User: What chemical problem does this site on bacterial 6-carboxy-5,6,7,8-tetrahydropterin synthase pose for a nanobody?

The target is MGTYLVSAEASFSAAHTLAGVDRCDRMHGHDWRIRLTVEVPEDKVGATGMAVDFRTVEALAAEAVADFDHRLLNELEAFKGVSPTAERVALEVSRRVRDRLEAALPEARLYEVEVWETPTYRVVYRP

The starting nanobody is QVQLQESGGGLVQAGGSLRLSCAASGRNSNLGTMGWFRQAPGKEREFVAAIIIPFGNTKYVDSVKGRFTISRDNSKNTVYLEMNSLKPEDTAVYYCGASRIDLKNSSLTKGYSYWGQGTQVTVSS

Modelled complex:
Amino acid sequence: MGTYLVSAEASFSAAHTLAGVDRCDRMHGHDWRIRLTVEVPEDKVGATGMAVDFRTVEALAAEAVADFDHRLLNELEAFKGVSPTAERVALEVSRRVRDRLEAALPEARLYEVEVWETPTYRVVYRP
Amino acid sequence: QVQLQESGGGLVQAGGSLRLSCAASGRNSNLGTMGWFRQAPGKEREFVAAIIIPFGNTKYVDSVKGRFTISRDNSKNTVYLEMNSLKPEDTAVYYCGASRIDLKNSSLTKGYSYWGQGTQVTVSS
């Protein structure tokens, strides 16, 4: 039995510092991008249709990062006490999406979250 | 960010009516779902009613069907809960919730990303 992977992206501009234990606190900013992928079993699609509205996946992605934009990520409650690395951003986005998924897309499961800190550096989190 | 402000709560005698309002403000106000939940002392927050903002379809918990009506204004930034034939068991803090998503399971609290501070409704016998 096959599955469909349905993806949508969101972006935000945010700064962070990565030297939580180092003495050198160098703030730097990025234009971040995420890609959210959900998985839908093919038997949930039916013979003729779409299992998932792309706009709902877009909204899930956008809501998951809405409070990150134009912020120093270190100041957000979600990253209190940790350096907000791309890995930790991916994990937090995953947690937020999973919390909402039953309400938003009950036939889907979270497949992965991809985070681009720069155009070429990405992290992928698979729950 | 979306900010929600409830109003219209108060004390009313059993059989009476109240109208609750929830105004959404902030940038980028294209909401998908707004809903009402309530929490009585010692109980968990429970679903009351929801409306899918672009399309207007509604959902209610069985205990309020026929008595409560959720609606939205033309701006789609304010929703109302018209509460008629109120009973003492309707006594609770009523919370407005919102999501940018057209929620398939709009009765689930976890689907809502924005919440108001709540408004007290007290129904005396």
């Amino acid at each position: 039995m096959g599955t469909y992977l349905v993806s949508a992206e969101a972006s935000f501009s945010a700064a962070h510092t990565l030297a939580g234990v180092d003495r050198c606190d160098r703030m730097h900013g990025h234009d971040w991008r995420i890609r959210l992928t959900v998985e839908v079993p093919e038997d949930k699609v039916g013979a003729t249709g779409m299992a998932v509205d792309f706009r709902t996946v877009e909204a899930l992605a956008a809501e998951a990062v809405a409070d990150f934009d134009h912020r120093l990520l270190n100041e957000l409650e979600a990253f209190k006490g940790v350096s907000p690395t791309a890995e930790r951003v991916a994990l937090e986005v995953s947690r937020r999406v999973r919390d909402r998924l039953e309400a938003a897309l009950p036939e889907a499961r979270l497949y992965e979250v991809e985070v681009w800190e720069t155009p070429t550096y990405r992290v992928v989190y698979r729950p | 960010q979306v900010q929600l402000q409830e109003s219209g709560g108060g004390l009313v005698q059993a059989g009476g009516s109240l109208r609750l309002s929830c105004a959404a403000s902030g940038r980028n106000s294209n909401l998908g779902t707004m809903g009402w939940f309530r929490q009585a002392p010692g109980k968990e927050r429970e679903f009351v009613a929801a409306i899918i903002i672009p399309f207007g379809n509604t959902k209610y918990v069985d205990s309020v069907k026929g008595r409560f009506t959720i609606s939205r204004d033309n701006s789609k930034n304010t929703v109302y809960l018209e509460m008629n034939s109120l009973k003492p068991e309707d006594t609770a803090v009523y919370y407005c919730g919102a999501s940018r998503i057209d929620l398939k399971n709009s009765s689930l609290t976890k689907g809502y990303s924005y919440w108001g501070q709540g408004t007290q409704v007290t129904v005396s016998s």

Reply: The site is mostly helical and mixes small nonpolar side chains with charged ones, so a binder must cover greasy patches while satisfying the polar groups beside them. All structures and binding effects here are computed, not measured. Numbering runs sequentially along each chain, with no antibody scheme.

User: In the binder's CDR3, K104 and N105 both make backbone hydrogen bonds with target A103 and touch P106, and N105 also bonds to the backbone of target E102. Should K104R with N105W go into affinity maturation?

Reply: No, the pair is predicted to undermine binding severely. The variant has no reliable pose. Tryptophan may be too bulky so near the target's backbone, though either mutation could be responsible.

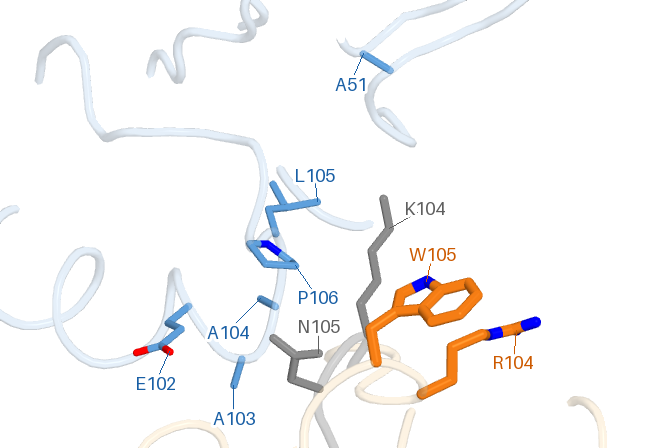
K104R and N105W overlaid on the parent's pose near target E102, A103 and P106, with old side chains gray, new ones orange and target residues blue. Each close-up shows one of several predicted models, with close polar atoms joined by dashes; a bond that most other predictions lack is treated as absent in the text.

User: Binder R100, in CDR3, lies against target E63 and hydrogen-bonds to it through the backbone. Does R100W bind less well than the parent?

Reply: No, it is predicted to bind better, and becomes the parent. W100 keeps that bond and covers target A62, E63 and A66, while binder K110 gains a backbone hydrogen bond to target R100. The broad indole probably suits the flat surface these alanines offer.

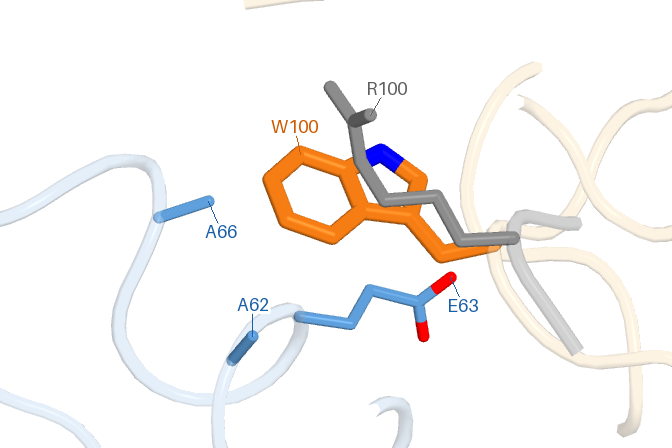
R100W beside target A62, E63 and A66.

User: Binder N105 still bonds to target E102 and A103. Does N105Y alone weaken or strengthen binding?

Reply: It weakens predicted binding sharply, leaving no dependable pose. Both aromatic replacements here give that result, suggesting that a ring cannot fit where the small amide reaches the target's backbone.

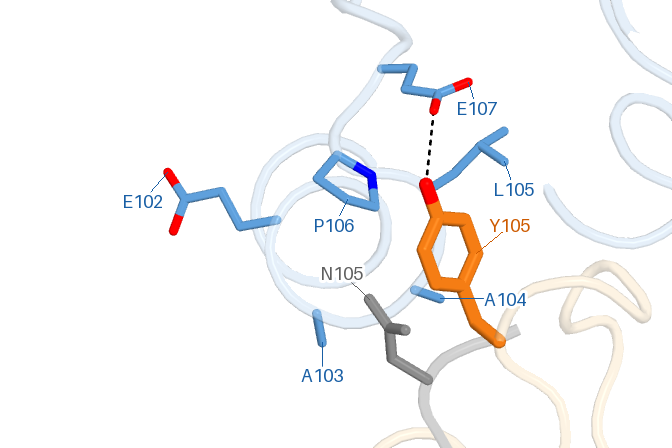
N105Y near target E102, A103 and P106.

User: In CDR3, S99 hydrogen-bonds to target E63, and D102 has no lasting contact. Does S99T with D102V make a better binder?

Reply: Yes, by prediction, and both carry forward. T99 retains the bond, and V102 grazes target T56 and A104. Threonine may steady the loop, or valine may suit these uncharged neighbors better than a carboxylate, but their shares cannot be separated.

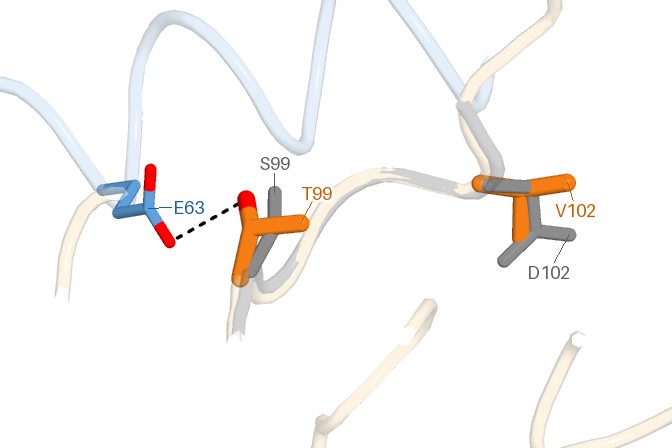
The S99T and D102V variant beside target E63.

User: Neither N57 in CDR2 nor S106 in CDR3 holds on to the target. What affinity change is expected for N57S with S106P?

Reply: None to speak of is expected, so the parent stays. Neither new residue engages the target, and the loop apparently accommodates proline.

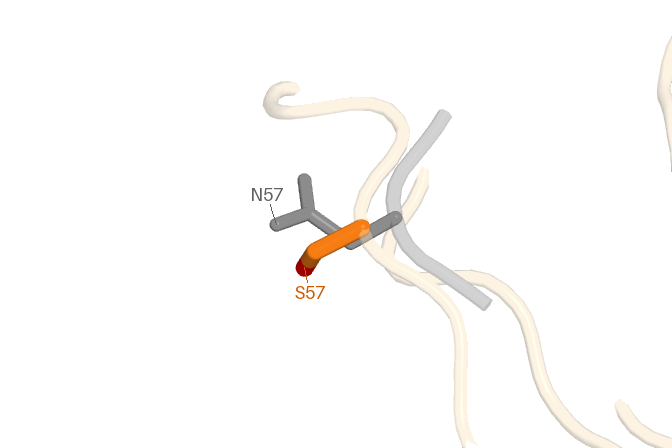
N57S, with no target residue close enough to draw.

User: Binder N105 bonds to target E102 and A103, while G111 in CDR3 brushes target R100 and A103. How does N105S with G111A compare with the parent?

Reply: Predicted binding is impaired. S105 keeps its contacts with A103 but loses the E102 bond, perhaps because serine is too short. A111 touches as lightly as glycine, and binder K110 loses its bond to target R100. Either mutation could contribute.

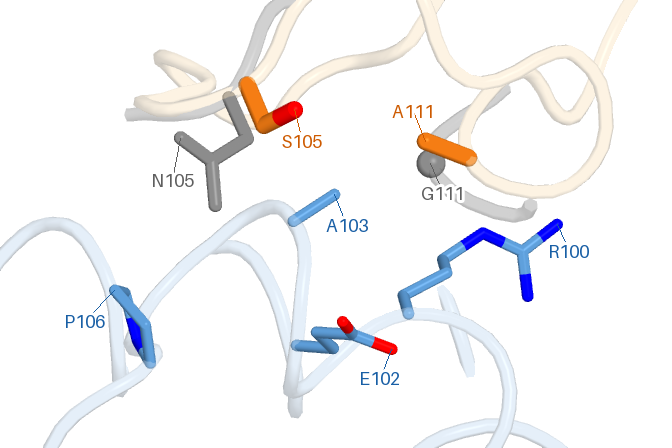
N105S and G111A near target R100, E102, A103 and P106.

User: Y114, at the end of CDR3, rests against target E63. Should Y114F go forward?

Reply: No, it seems to undermine binding in the model. F114 still rests on E63, but binder Q1 leaves target D67, and binder I101 and K110 lose their contacts with target R100. The hydroxyl may help position the binder, although the contacts do not show how.

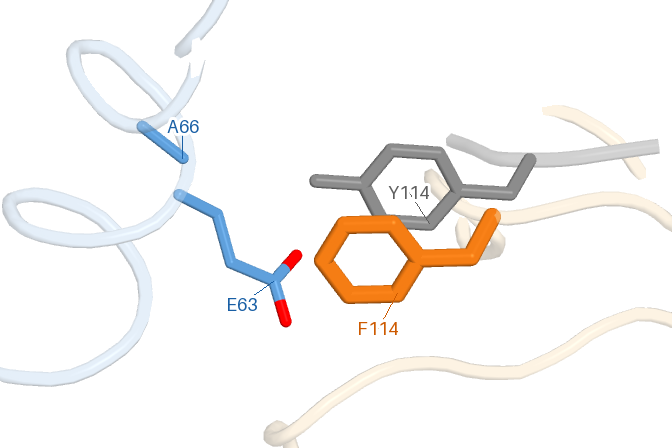
Y114F beside target E63 and A66.

User: L108 in CDR3 lies against target E102 and A103. Does L108G bind less well?

Reply: Yes, it is predicted to. Glycine makes no persistent contact, and binder N105 loses its bond to target E102. Leucine probably both covers this patch and braces the neighboring loop.

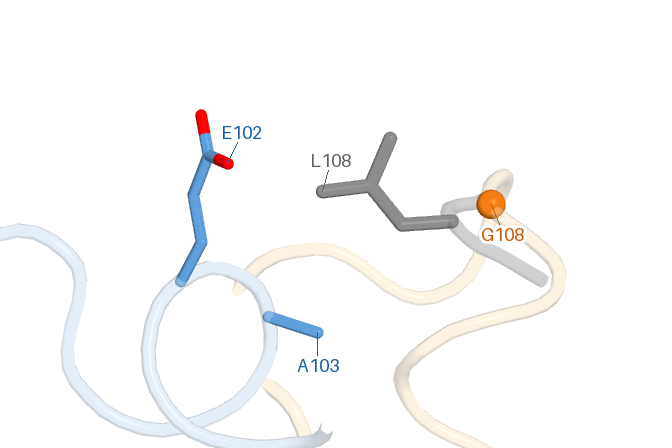
L108G beside target E102 and A103.

User: Binder W100 covers target A62, E63 and A66, and K110 has its backbone bond to target R100. Does W100K with K110H weaken or strengthen binding?

Reply: The pair weakens modelled binding. K100 holds E63 but abandons both alanines, and H110 only skims target D99 and R100. Binder T99 and G111 gain bonds to target R100, while binder Q1 and I101 lose contacts. Lysine resembles the original arginine, consistent with a preference for a ring, though K110H may also cost something.

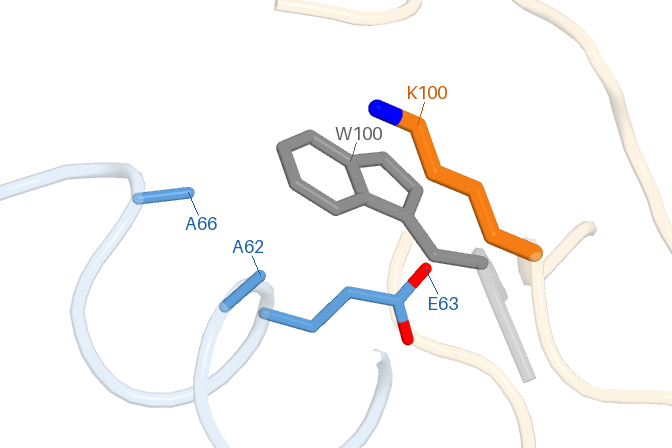
W100K beside target A62, E63 and A66.

User: R27 in CDR1 just reaches target A66, and binder G111 brushes target R100 and A103. Does R27W with G111A make a better binder?

Reply: No, a much worse one is predicted. W27 finds no stable contact, and A111 adds nothing. Binder L31 picks up target R55, but the binder's Q1, W100 and N105 lose their contacts with target D67, A66 and E102, respectively. This suggests a shifted pose. Both variants containing G111A fare worse, but it is never tested alone.

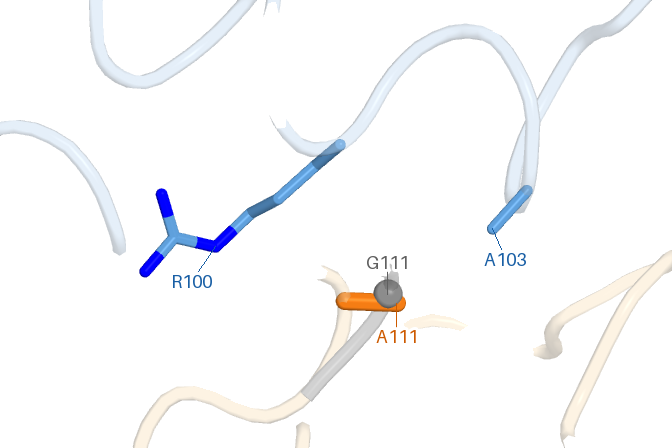
G111A beside target R100 and A103.

User: With binder N105 bonded to target E102 and A103, and binder Y114 against target E63, what is expected from combining N105S and Y114F?

Reply: A large decrease in predicted affinity, beyond that of Y114F alone. F114 stays on E63, but S105 comes away from the target. Binder K104 loses a salt bridge to target E107, and binder I101 and K110 release target R100. The two mutations probably loosen separate parts of the same loop.

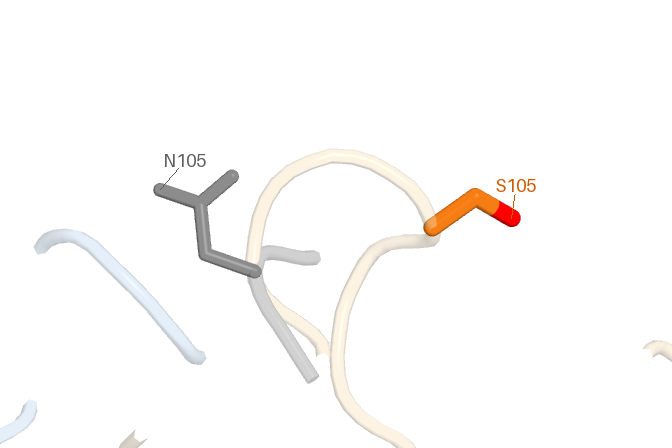
N105S, with the parent overlaid on the variant's pose and no target residue close enough to draw.

User: Y114K puts a positive charge where the binder's ring meets target E63. How does it compare with the parent?

Reply: Its predicted binding is poorer. K114 forms no lasting contact, even with the glutamate, and binder K110 and S113 lose their bonds to target R100. Together with Y114F, this suggests that both the ring and its hydroxyl matter.

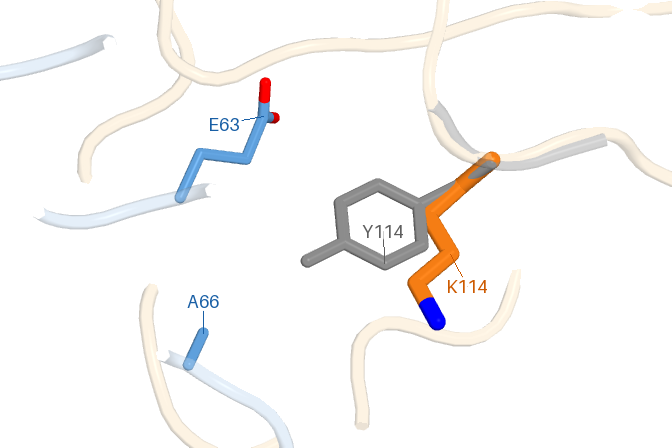
Y114K near target E63 and A66.

User: G32 in CDR1 has no regular contact with the target. Should G32N go into maturation?

Reply: It is optional, since predicted binding is about the same, and the parent is kept. N32 also stays clear of the target, which probably explains the tolerance.

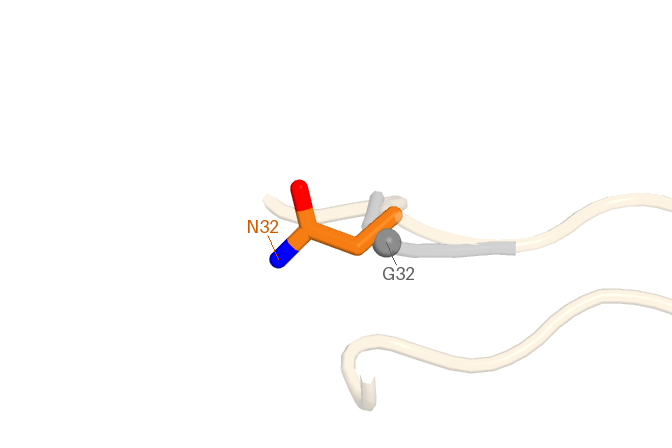
G32N, with no target residue close enough to draw.

User: Binder T99 bonds to target E63, and binder L108 covers target E102 and A103. Does T99H with L108R bind less well?

Reply: Yes, far less well by prediction, with no trustworthy pose. Histidine may crowd the space a small hydroxyl side chain fills, and arginine may be a poor substitute for leucine's compact nonpolar surface. Neither is isolated.

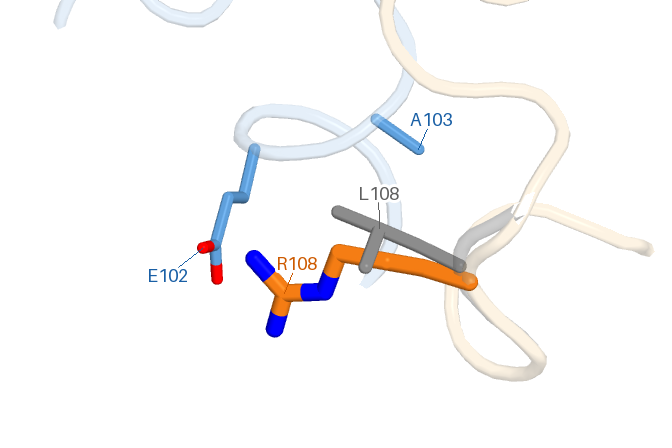
L108R overlaid on the parent's pose beside target E102 and A103.

User: Does T99V with L108F, at those same contacts with target E63, E102 and A103, weaken or strengthen binding?

Reply: It greatly weakens predicted binding, and again no pose is convincing. Valine has threonine's shape but cannot make its side-chain hydrogen bond, while phenylalanine is bulkier and stiffer than leucine. Either could explain the loss.

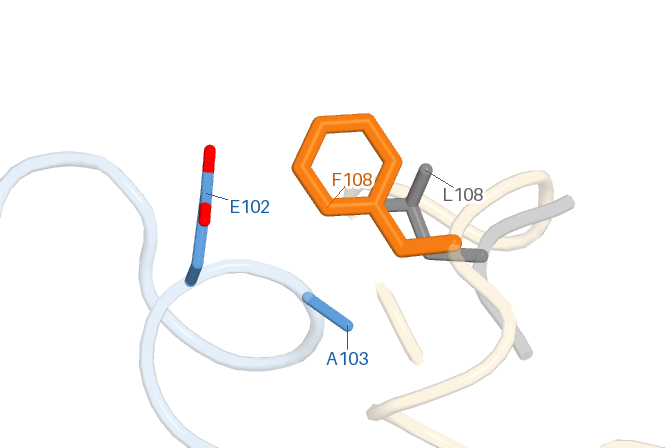
L108F beside target E102 and A103.

User: Which design comes out best overall?

Reply: The one carrying S99T, R100W and D102V. It is predicted to bind far better than the start, with a confidently modelled interface.

Its sequence is QVQLQESGGGLVQAGGSLRLSCAASGRNSNLGTMGWFRQAPGKEREFVAAIIIPFGNTKYVDSVKGRFTISRDNSKNTVYLEMNSLKPEDTAVYYCGATWIVLKNSSLTKGYSYWGQGTQVTVSS

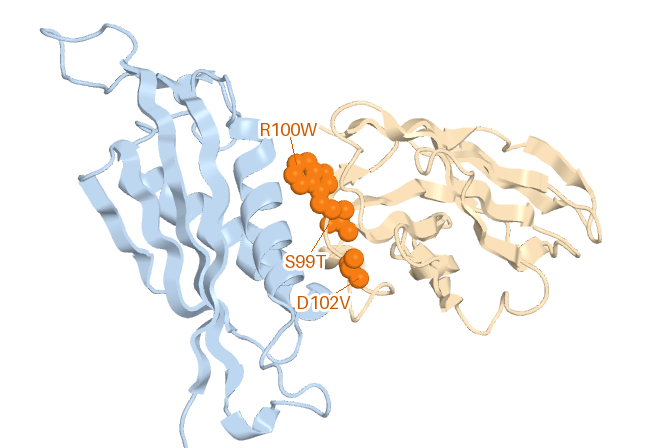
The whole final complex, with the target pale blue, the binder pale orange and side chains that differ from the start as orange spheres.

User: What does this target want from a binder?

Reply: The predictions favor a CDR3 that pairs nonpolar cover with well-placed hydrogen bonds. Around target E63, they favor a small hydroxyl side chain at binder position 99, tryptophan at 100 reaching target A62 and A66, and tyrosine at 114. Binder S113 bridges target E63 and R100, and binder I101 and L103 supply aliphatic cover around target A104, though these three are never varied.

Around target E102 and A103, the predictions favor asparagine at binder position 105 to bond with the backbone and leucine at 108 to pack beside it. Binder K104 adds a backbone bond and a salt bridge to target E107.

They argue against aromatics at binder position 105, glycine at 108, and phenylalanine or lysine at 114. On evidence from paired mutations only, they also discourage losing the hydroxyl at 99, shortening 105, or enlarging 108 or 111. Binder positions 32, 57 and 106 appear to tolerate the changes tried, without gain.